Client: The target is an MD-2-related lipid-recognition domain-containing protein from the melanogaster group of fruit flies. Its site spans strands, loops and a helical stretch.

Target sequence: MKRLLIIWMLAHPLQHYQCSAVIFKMTNAVCESYNKTWVEFGLCRLRAVSRNKVCLNVDANLLYPVHDVIVKARLLKRANGYKPWLYSVSFDGCQFIRRRNNALIRIVWELFKEYSTINHTCPYVGLQQVKNFYLRSEKLPTPIPTGEYLLMIDWVFNKKPQAATNVYFTFVEDLKDS

Starting minibinder: SKLIKKNIKIIKKKIKATKSLIREIRRSLREARREARRVRGGSRRERRRSRRKIRQNIINIKFLKFLLPTHYKQLIRMIKREIRFEIFEKLFQ

Modelled complex:
Amino acid sequence: MKRLLIIWMLAHPLQHYQCSAVIFKMTNAVCESYNKTWVEFGLCRLRAVSRNKVCLNVDANLLYPVHDVIVKARLLKRANGYKPWLYSVSFDGCQFIRRRNNALIRIVWELFKEYSTINHTCPYVGLQQVKNFYLRSEKLPTPIPTGEYLLMIDWVFNKKPQAATNVYFTFVEDLKDS
Amino acid sequence: SKLIKKNIKIIKKKIKATKSLIREIRRSLREARREARRVRGGSRRERRRSRRKIRQNIINIKFLKFLLPTHYKQLIRMIKREIRFEIFEKLFQ
């Protein structure tokens, strides 16, 4: 009797389940300047590197120094359209960089900081870049429900919304029966 | 079986980390409430800022508590798969 063949056949669904890893990838990115005298986007593009790895590249030129910025972020999940039901926050970006004083914002910060020039205390001026950024599920302390998401970010400085960076992404739990 | 046990460890670690984040934010909420008491006689701006901090911490906790059932569901599924694998091994030793 070939015990190895039977073990392989019964263990195959378990191996297949492990090979069906979490999908965590961006599906669209939209960058918009509301004031081109302050902010110009030279690049805002996704590039698929492989089936489940998508890289974001953003070039944003800050034409004047930004000493203070309020970041307004909303996380939406697709249902009948995108509805703001999950999470919304408004915070002082410069204070956050100094004090790291919001645990959930810190999780998002840790996702992208090593791919970006947004990694030092204010002020910010000149070319700001996000280079080859991709989503890594191992940086999440917890999985989120399977679904399509939109993270809307408004950058507010000089007392006005000056730019938006909106990122669409998919999260799929790594369970065959999920 | 080694892979399933590794996944169980990962899920348990995520549950532990989520509970730790909730505890950290509960501490921040207590601090924000203490600050709110200190500025009770302060300016309208100070009181609004203090109330906003409290609301933000409550929202953060609610979000994390909404996620926690998902982690337990994953853990149960993986434990069931490990039990099935152990039964398979006993049958085909």
């Amino acid at each position: 009797m070939k015990r190895l063949l039977i073990i392989w056949m019964l263990a195959h669904p378990l191996q297949h389940y492990q090979c069906s890893a979490v999908i965590f990838k961006m599906t669209n990115a939209v960058c918009e300047s509301y004031n081109k005298t302050w902010v110009e986007f030279g690049l805002c593009r996704l590039r698929a590197v492989s089936r489940n790895k998508v890289c974001l590249n953003v070039d944003a030129n800050l034409l004047y120094p930004v000493h203070d910025v309020i970041v307004k972020a909303r996380l939406l999940k697709r249902a009948n359209g995108y509805k703001p039901w999950l999470y919304s926050v408004s915070f002082d970006g410069c204070q956050f960089i100094r004090r790291r004083n919001n645990a959930l914002i810190r999780i998002v910060w840790e996702l992208f900081k090593e791919y970006s020039t947004i990694n030092h205390t204010c002020p910010y001026v000149g070319l700001q870049q996000v280079k080859n950024f991709y989503l890594r599920s191992e940086k999440l302390p917890t999985p989120i429900p399977t679904g399509e998401y939109l993270l809307m970010i408004d950058w507010v400085f000089n007392k006005k919304p000056q730019a938006a960076t909106n990122v669409y992404f998919t999260f799929v739990e790594d369970l065959k029966d999920s | 079986s080694k892979l399933i046990k590794k996944n169980i460890k990962i899920i348990k670690k995520k549950i532990k980390a989520t509970k730790s984040l909730i505890r950290e934010i509960r501490r921040s909420l207590r601090e924000a409430r203490r600050e709110a008491r200190r500025v009770r006689g302060g300016s309208r701006r100070e009181r609004r800022r203090s109330r906003r901090k409290i609301r933000q911490n409550i929202i953060n906790i609610k979000f994390l508590k909404f996620l926690l059932p998902t982690h337990y569901k994953q853990l149960i599924r993986m434990i069931k798969r490990e039990i099935r694998f152990e039964i398979f091994e006993k049958l085909f030793q």

Consultant: All structures and outcomes here are computed, and none is measured. Each mutant is built on and compared with the baseline, the best design so far. Residues belong to the binder unless I assign them to the target.

Client: What would you expect E24P with R81G to do to binding strength?

Consultant: Probably nothing, so the baseline stays. Glu24 on helix 1 gives up its salt bridge to target Arg106, and Arg81 on helix 2 its contact with target Tyr17. The binder shifts and Lys14 pairs with target Glu173, which may compensate.

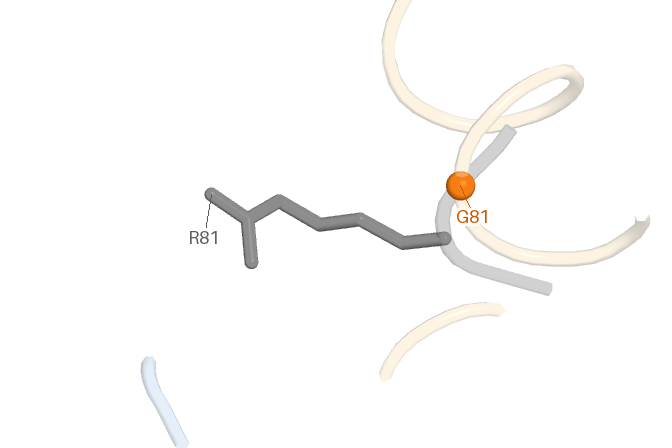
R81G, with the old binder overlaid on the new pose and no target residue near enough to draw; close-ups show old side chains gray, new ones orange and target residues blue. These views use one predicted model apiece and draw its polar contacts as dashes; the discussion ignores those that don't recur across predictions.

Client: Does F63I with R81E make the binder stick better?

Consultant: No, predicted binding is worse. Phe63 on helix 2 rests against target Leu86, Tyr87 and Leu104, a hydrophobic patch that isoleucine may fill poorly. The mutant cannot be placed reliably, however, and the charge reversal at 81 could contribute.

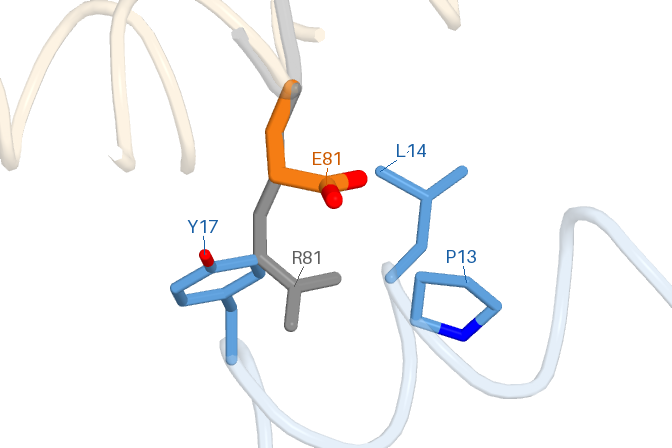
R81E with target Pro13, Leu14 and Tyr17, the old binder overlaid on the new pose.

Client: Does the T70A mutant bind more tightly than the baseline?

Consultant: No, it is predicted to bind about as tightly. Thr70 on helix 2 only grazes target Glu173, so alanine, which makes no lasting contact, presumably has little to lose.

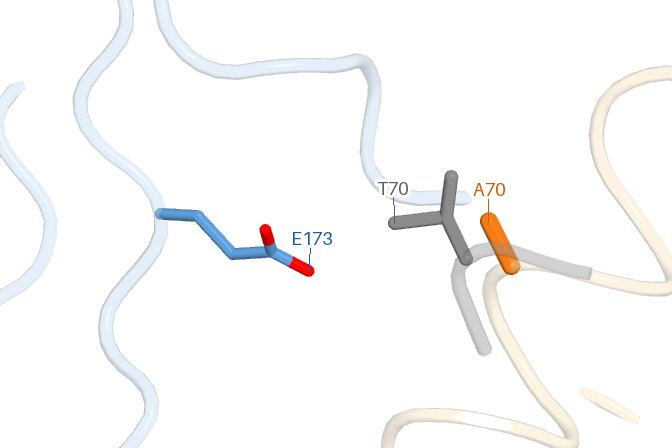
T70A with target Glu173.

Client: Does L3D with F63W bind better or worse?

Consultant: Worse; predicted binding drops, and the binder's placement becomes uncertain. Leu3 on helix 1 has no stable contact to lose, so I suspect tryptophan is too bulky for the patch Phe63 occupies, though neither substitution is isolated.

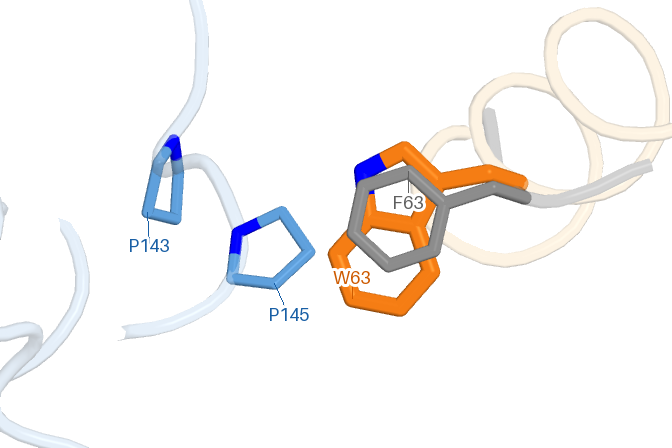
F63W with target Pro143 and Pro145, the old binder overlaid on the new pose.

Client: Predict the consequence of F63M with M78I for target engagement.

Consultant: Probably weaker engagement, again without a dependable pose. Met78 on helix 2 touches target Leu175, so its replacement may matter. Still, every mutant lacking Phe63 fares worse, suggesting that its flat ring fits particularly well. The start remains the baseline.

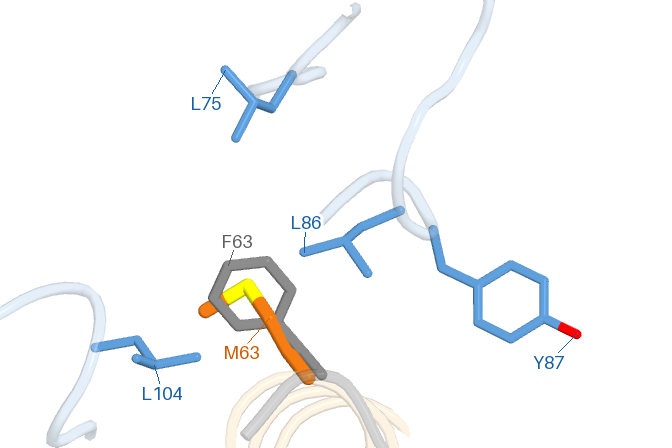
F63M with target Leu75, Leu86, Tyr87 and Leu104.

Client: Rate K14R as positive, negative or null for affinity.

Consultant: Strongly positive, by prediction, and it becomes the baseline. Lys14 on helix 1 lies against target Pro141 and Pro143. Arginine keeps the latter contact and adds a salt bridge to target Glu173, plausibly through its longer reach and broad charged tip. As the binder shifts, Thr18 hydrogen-bonds to target Thr142 and Leu21 meets target Ile107.

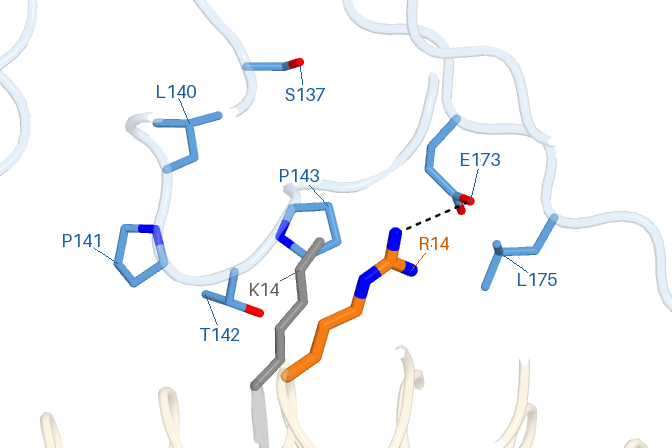
K14R with target Pro141, Thr142, Pro143 and Glu173 among its neighbours.

Client: What should S28L with T70H do to binding strength?

Consultant: It is expected to strengthen it, and both carry forward. Unlike threonine, His70 leans on target Pro145 and hydrogen-bonds to target Glu173, roles that suit a polar ring. Leu28 on helix 1, like the serine, makes no steady contact here. The pose also shifts, pairing Arg14 with target Asp174, so the credit cannot be divided.

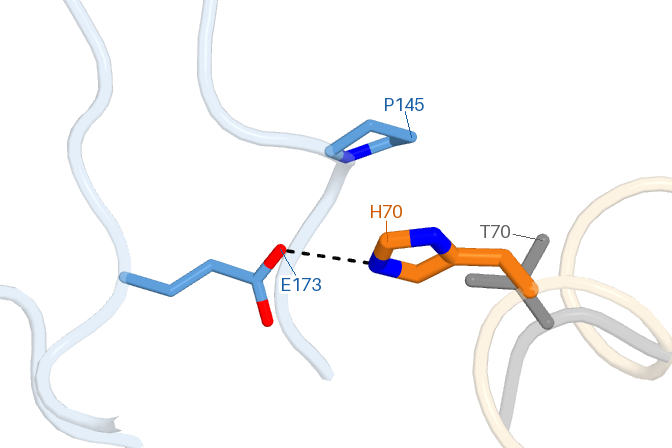
T70H with target Pro145 and Glu173.

Client: In your view, does K53N make the binder stick better?

Consultant: Yes, predicted binding improves greatly, making this the baseline. Lys53 on helix 2 merely brushes target Gln95 and Asn101, whereas asparagine hydrogen-bonds to that glutamine. Arg49 gains a salt bridge to target Asp92, despite nearing target Arg98. Shedding a positive charge may ease the approach to this arginine-rich stretch.

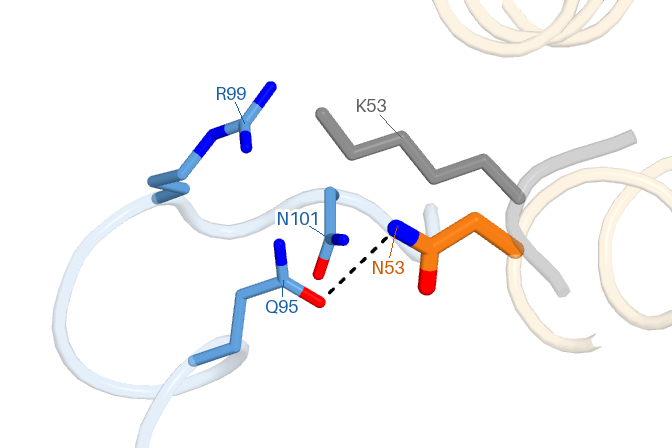
K53N with target Gln95, Arg99 and Asn101.

Client: Does I11W with I25T bind more tightly than the baseline?

Consultant: Yes, more tightly as modelled, and both are kept. On helix 1, Ile11 touches target Leu175, while the larger Trp11 covers target Pro143 and Glu173 and hydrogen-bonds to target Asp174. Thr25 retains little of isoleucine's contact with target Ala103. The gains apparently outweigh losing the links from Arg14 to target Asp174 and from Asn53 to target Gln95.

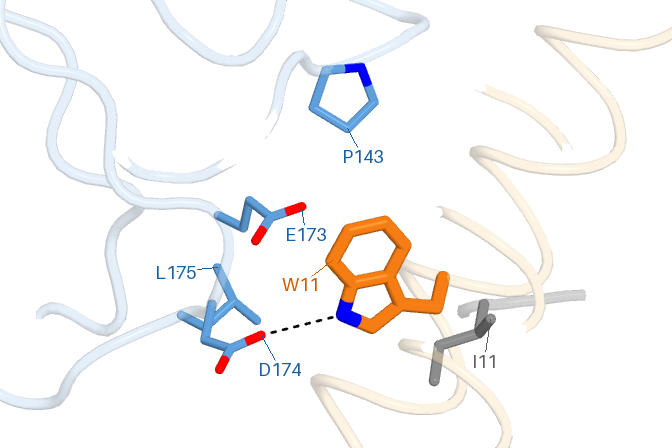
I11W with target Pro143, Glu173, Asp174 and Leu175.

Client: I'm deciding whether to order L3V. Does it bind better or worse?

Consultant: Neither; the prediction is about the same, so leucine stays. Leu3 now touches target Leu175 and Asp177. The shorter valine reaches only the aspartate, suggesting the other contact adds little.

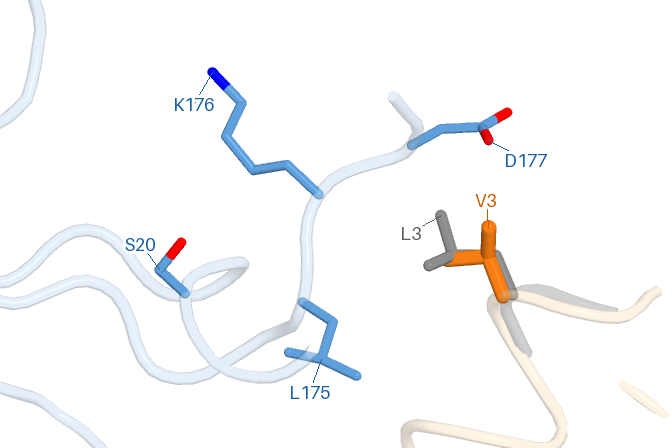
L3V with target Ser20, Leu175, Lys176 and Asp177.

Client: What do you predict for engagement with L3E?

Consultant: Probably no change. Glu3 contacts target Tyr17 instead, and Asn7 lets go of target Asp174 and Leu175. This end of helix 1 seems able to rearrange at little cost.

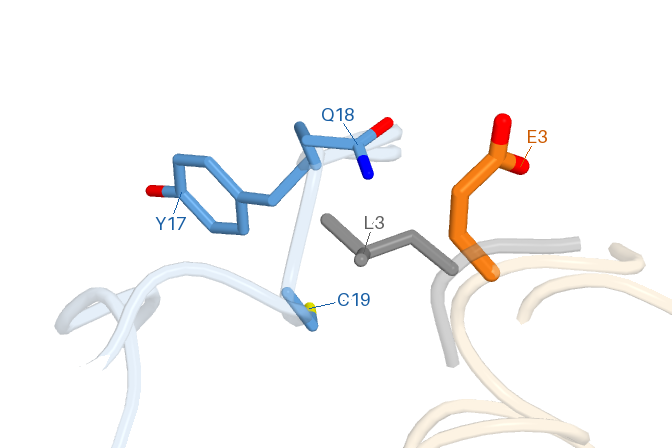
L3E with target Tyr17, Gln18 and Cys19, the old binder overlaid on the new pose.

Client: Is N57Y positive, negative or null for affinity?

Consultant: Negative, by prediction. Asn57 on helix 2 skims target Asn101; tyrosine hydrogen-bonds to that residue's backbone and presses against it and target Asn102. Despite further new hydrogen bonds, Leu28 loses target Asn102, Glu35 loses target Arg99, and Arg52 loses target Ile70. The bulky ring may displace its neighbours, but the contacts do not clearly explain the drop.

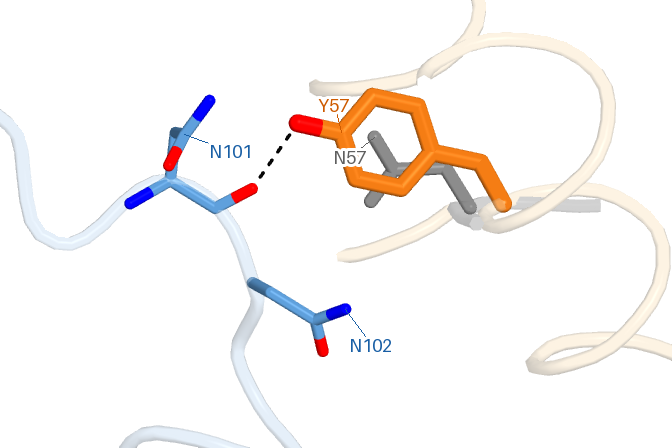
N57Y with target Asn101 and Asn102.

Client: What would F66D do to binding strength, if anything?

Consultant: I expect nothing much. Phe66 on helix 2 sits against target Trp85 and Leu86. Aspartate abandons both, and Phe63 and Leu67 lose some packing too. The contacts do not explain why this is tolerated.

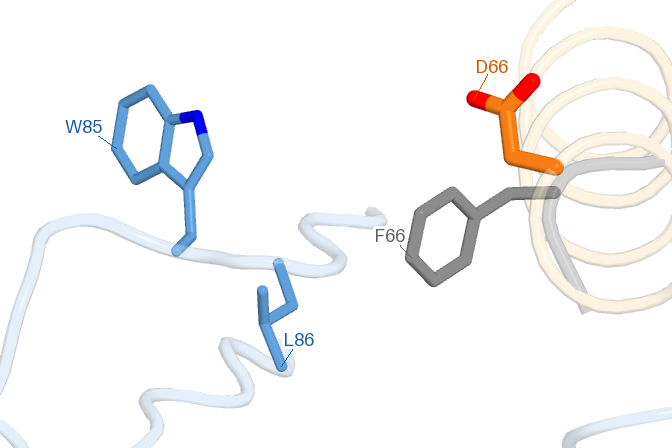
F66D with target Trp85 and Leu86.

Client: Does E35G make the binder stick better?

Consultant: No, predicted binding stays roughly where it is. Glycine removes the salt bridge between Glu35 on helix 1 and target Arg99. Water competes for such charged groups, which may be why the pair seems dispensable.

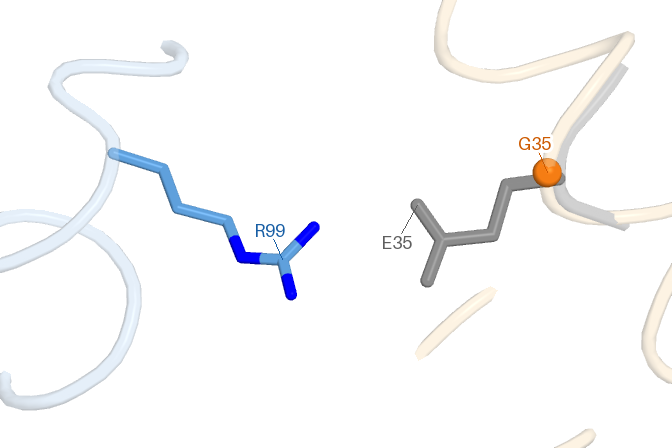
E35G with target Arg99.

Client: Does R45N with I59S bind more tightly?

Consultant: No, just as tightly as modelled. On helix 2, Asn45 lacks arginine's salt bridge to target Asp68, and Ser59 keeps only a trace of isoleucine's packing along target Tyr87, Ser88 and Val89. Neither contact appears essential.

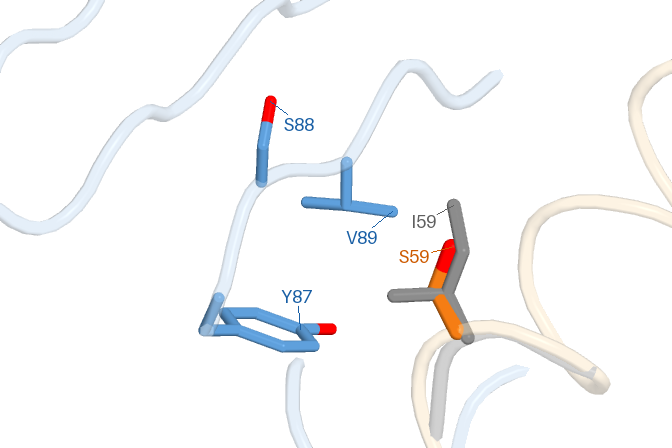
I59S with target Tyr87, Ser88 and Val89.

Client: Would R14E with F66L bind better or worse than the baseline?

Consultant: Worse; computed binding drops. Glu14 still touches target Pro143 but loses arginine's hydrogen bond to the backbone of target Glu173. Leu66 keeps target Leu86 and loses target Trp85. Since position 66 tolerates aspartate, the likelier cause is the negative charge at 14, near an acidic target loop.

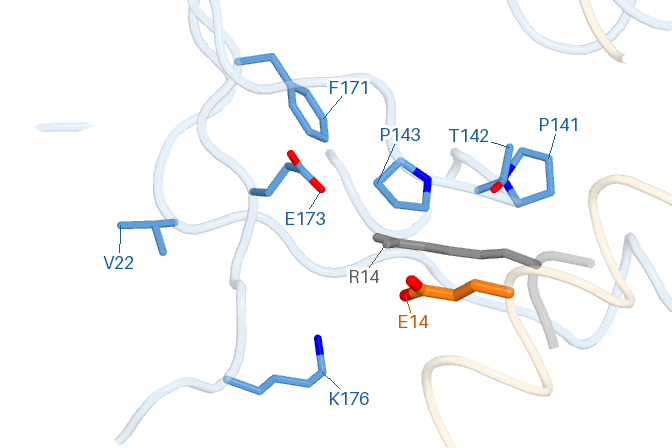
R14E with target Pro141, Pro143, Glu173 and Lys176 among its neighbours.

Client: Predict how I10M with H71N affects engagement.

Consultant: Probably no change. Met10 on helix 1 keeps isoleucine's contact with target Leu175 and adds target Asp174. On helix 2, Asn71 trades histidine's hydrogen bond to the backbone of target Pro143 for one to target Thr142, seemingly an even exchange.

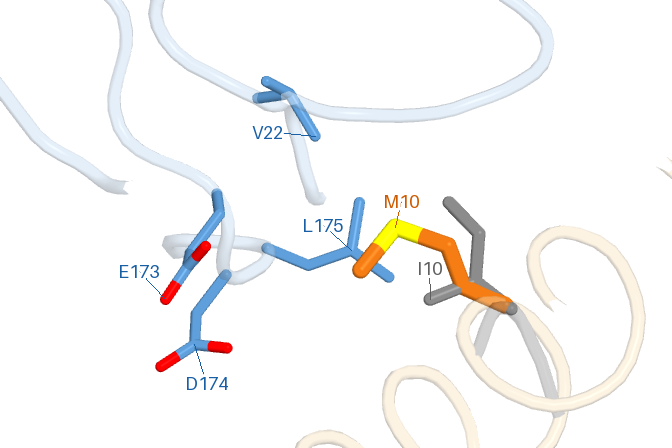
I10M with target Val22, Glu173, Asp174 and Leu175.

Client: How do you rate N7L for affinity?

Consultant: Null, as predicted here. Asn7 on helix 1 contacts target Asp174 and hydrogen-bonds to the backbone of target Leu175. Leucine's side chain cannot make that bond and scarcely reaches the aspartate. Leu3 and Ile10 also lose contacts, suggesting the target's far tail contributes little.

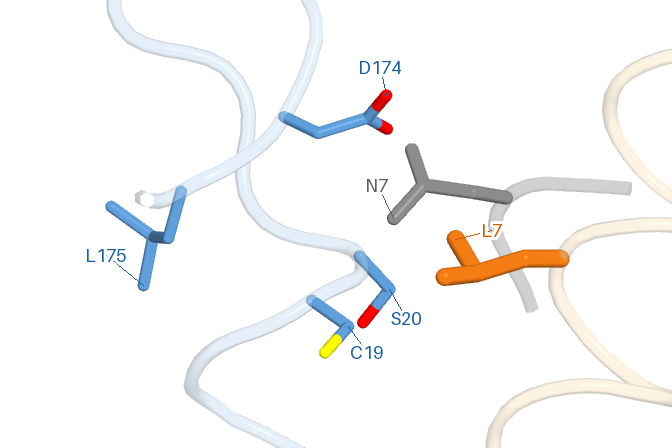
N7L with target Cys19, Ser20, Asp174 and Leu175.

Client: Which design is best overall?

Consultant: The baseline carrying I11W, K14R, I25T, S28L, K53N and T70H. It is predicted to bind far better than the start, with a confidently modelled interface.

Final sequence: SKLIKKNIKIWKKRIKATKSLIRETRRLLREARREARRVRGGSRRERRRSRRNIRQNIINIKFLKFLLPHHYKQLIRMIKREIRFEIFEKLFQ

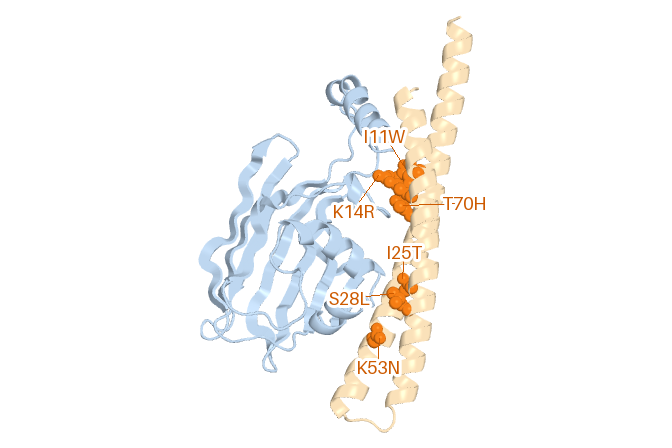
The final complex, with the target pale blue, the binder pale orange and side chains that differ from the start as orange spheres.

Client: What does this target want from a binder?

Consultant: The predictions most clearly favor arginine at 14, beside target Pro143 and Glu173, and a small neutral amide at 53, near target Gln95 and Asn101. They also favor rings that can hydrogen-bond, Trp11 and His70, against the target's prolines and acidic loop, although each arrives with a second substitution. Phenylalanine appears best at 63, on the hydrophobic patch around target Leu86, Tyr87 and Leu104.

Positions 3, 7, 10, 35, 45, 59, 66 and 71 tolerate change despite touching the target. The predictions argue against tyrosine at 57 and, with the doubt that paired substitutions leave, against an acidic residue at 14 or replacing Phe63.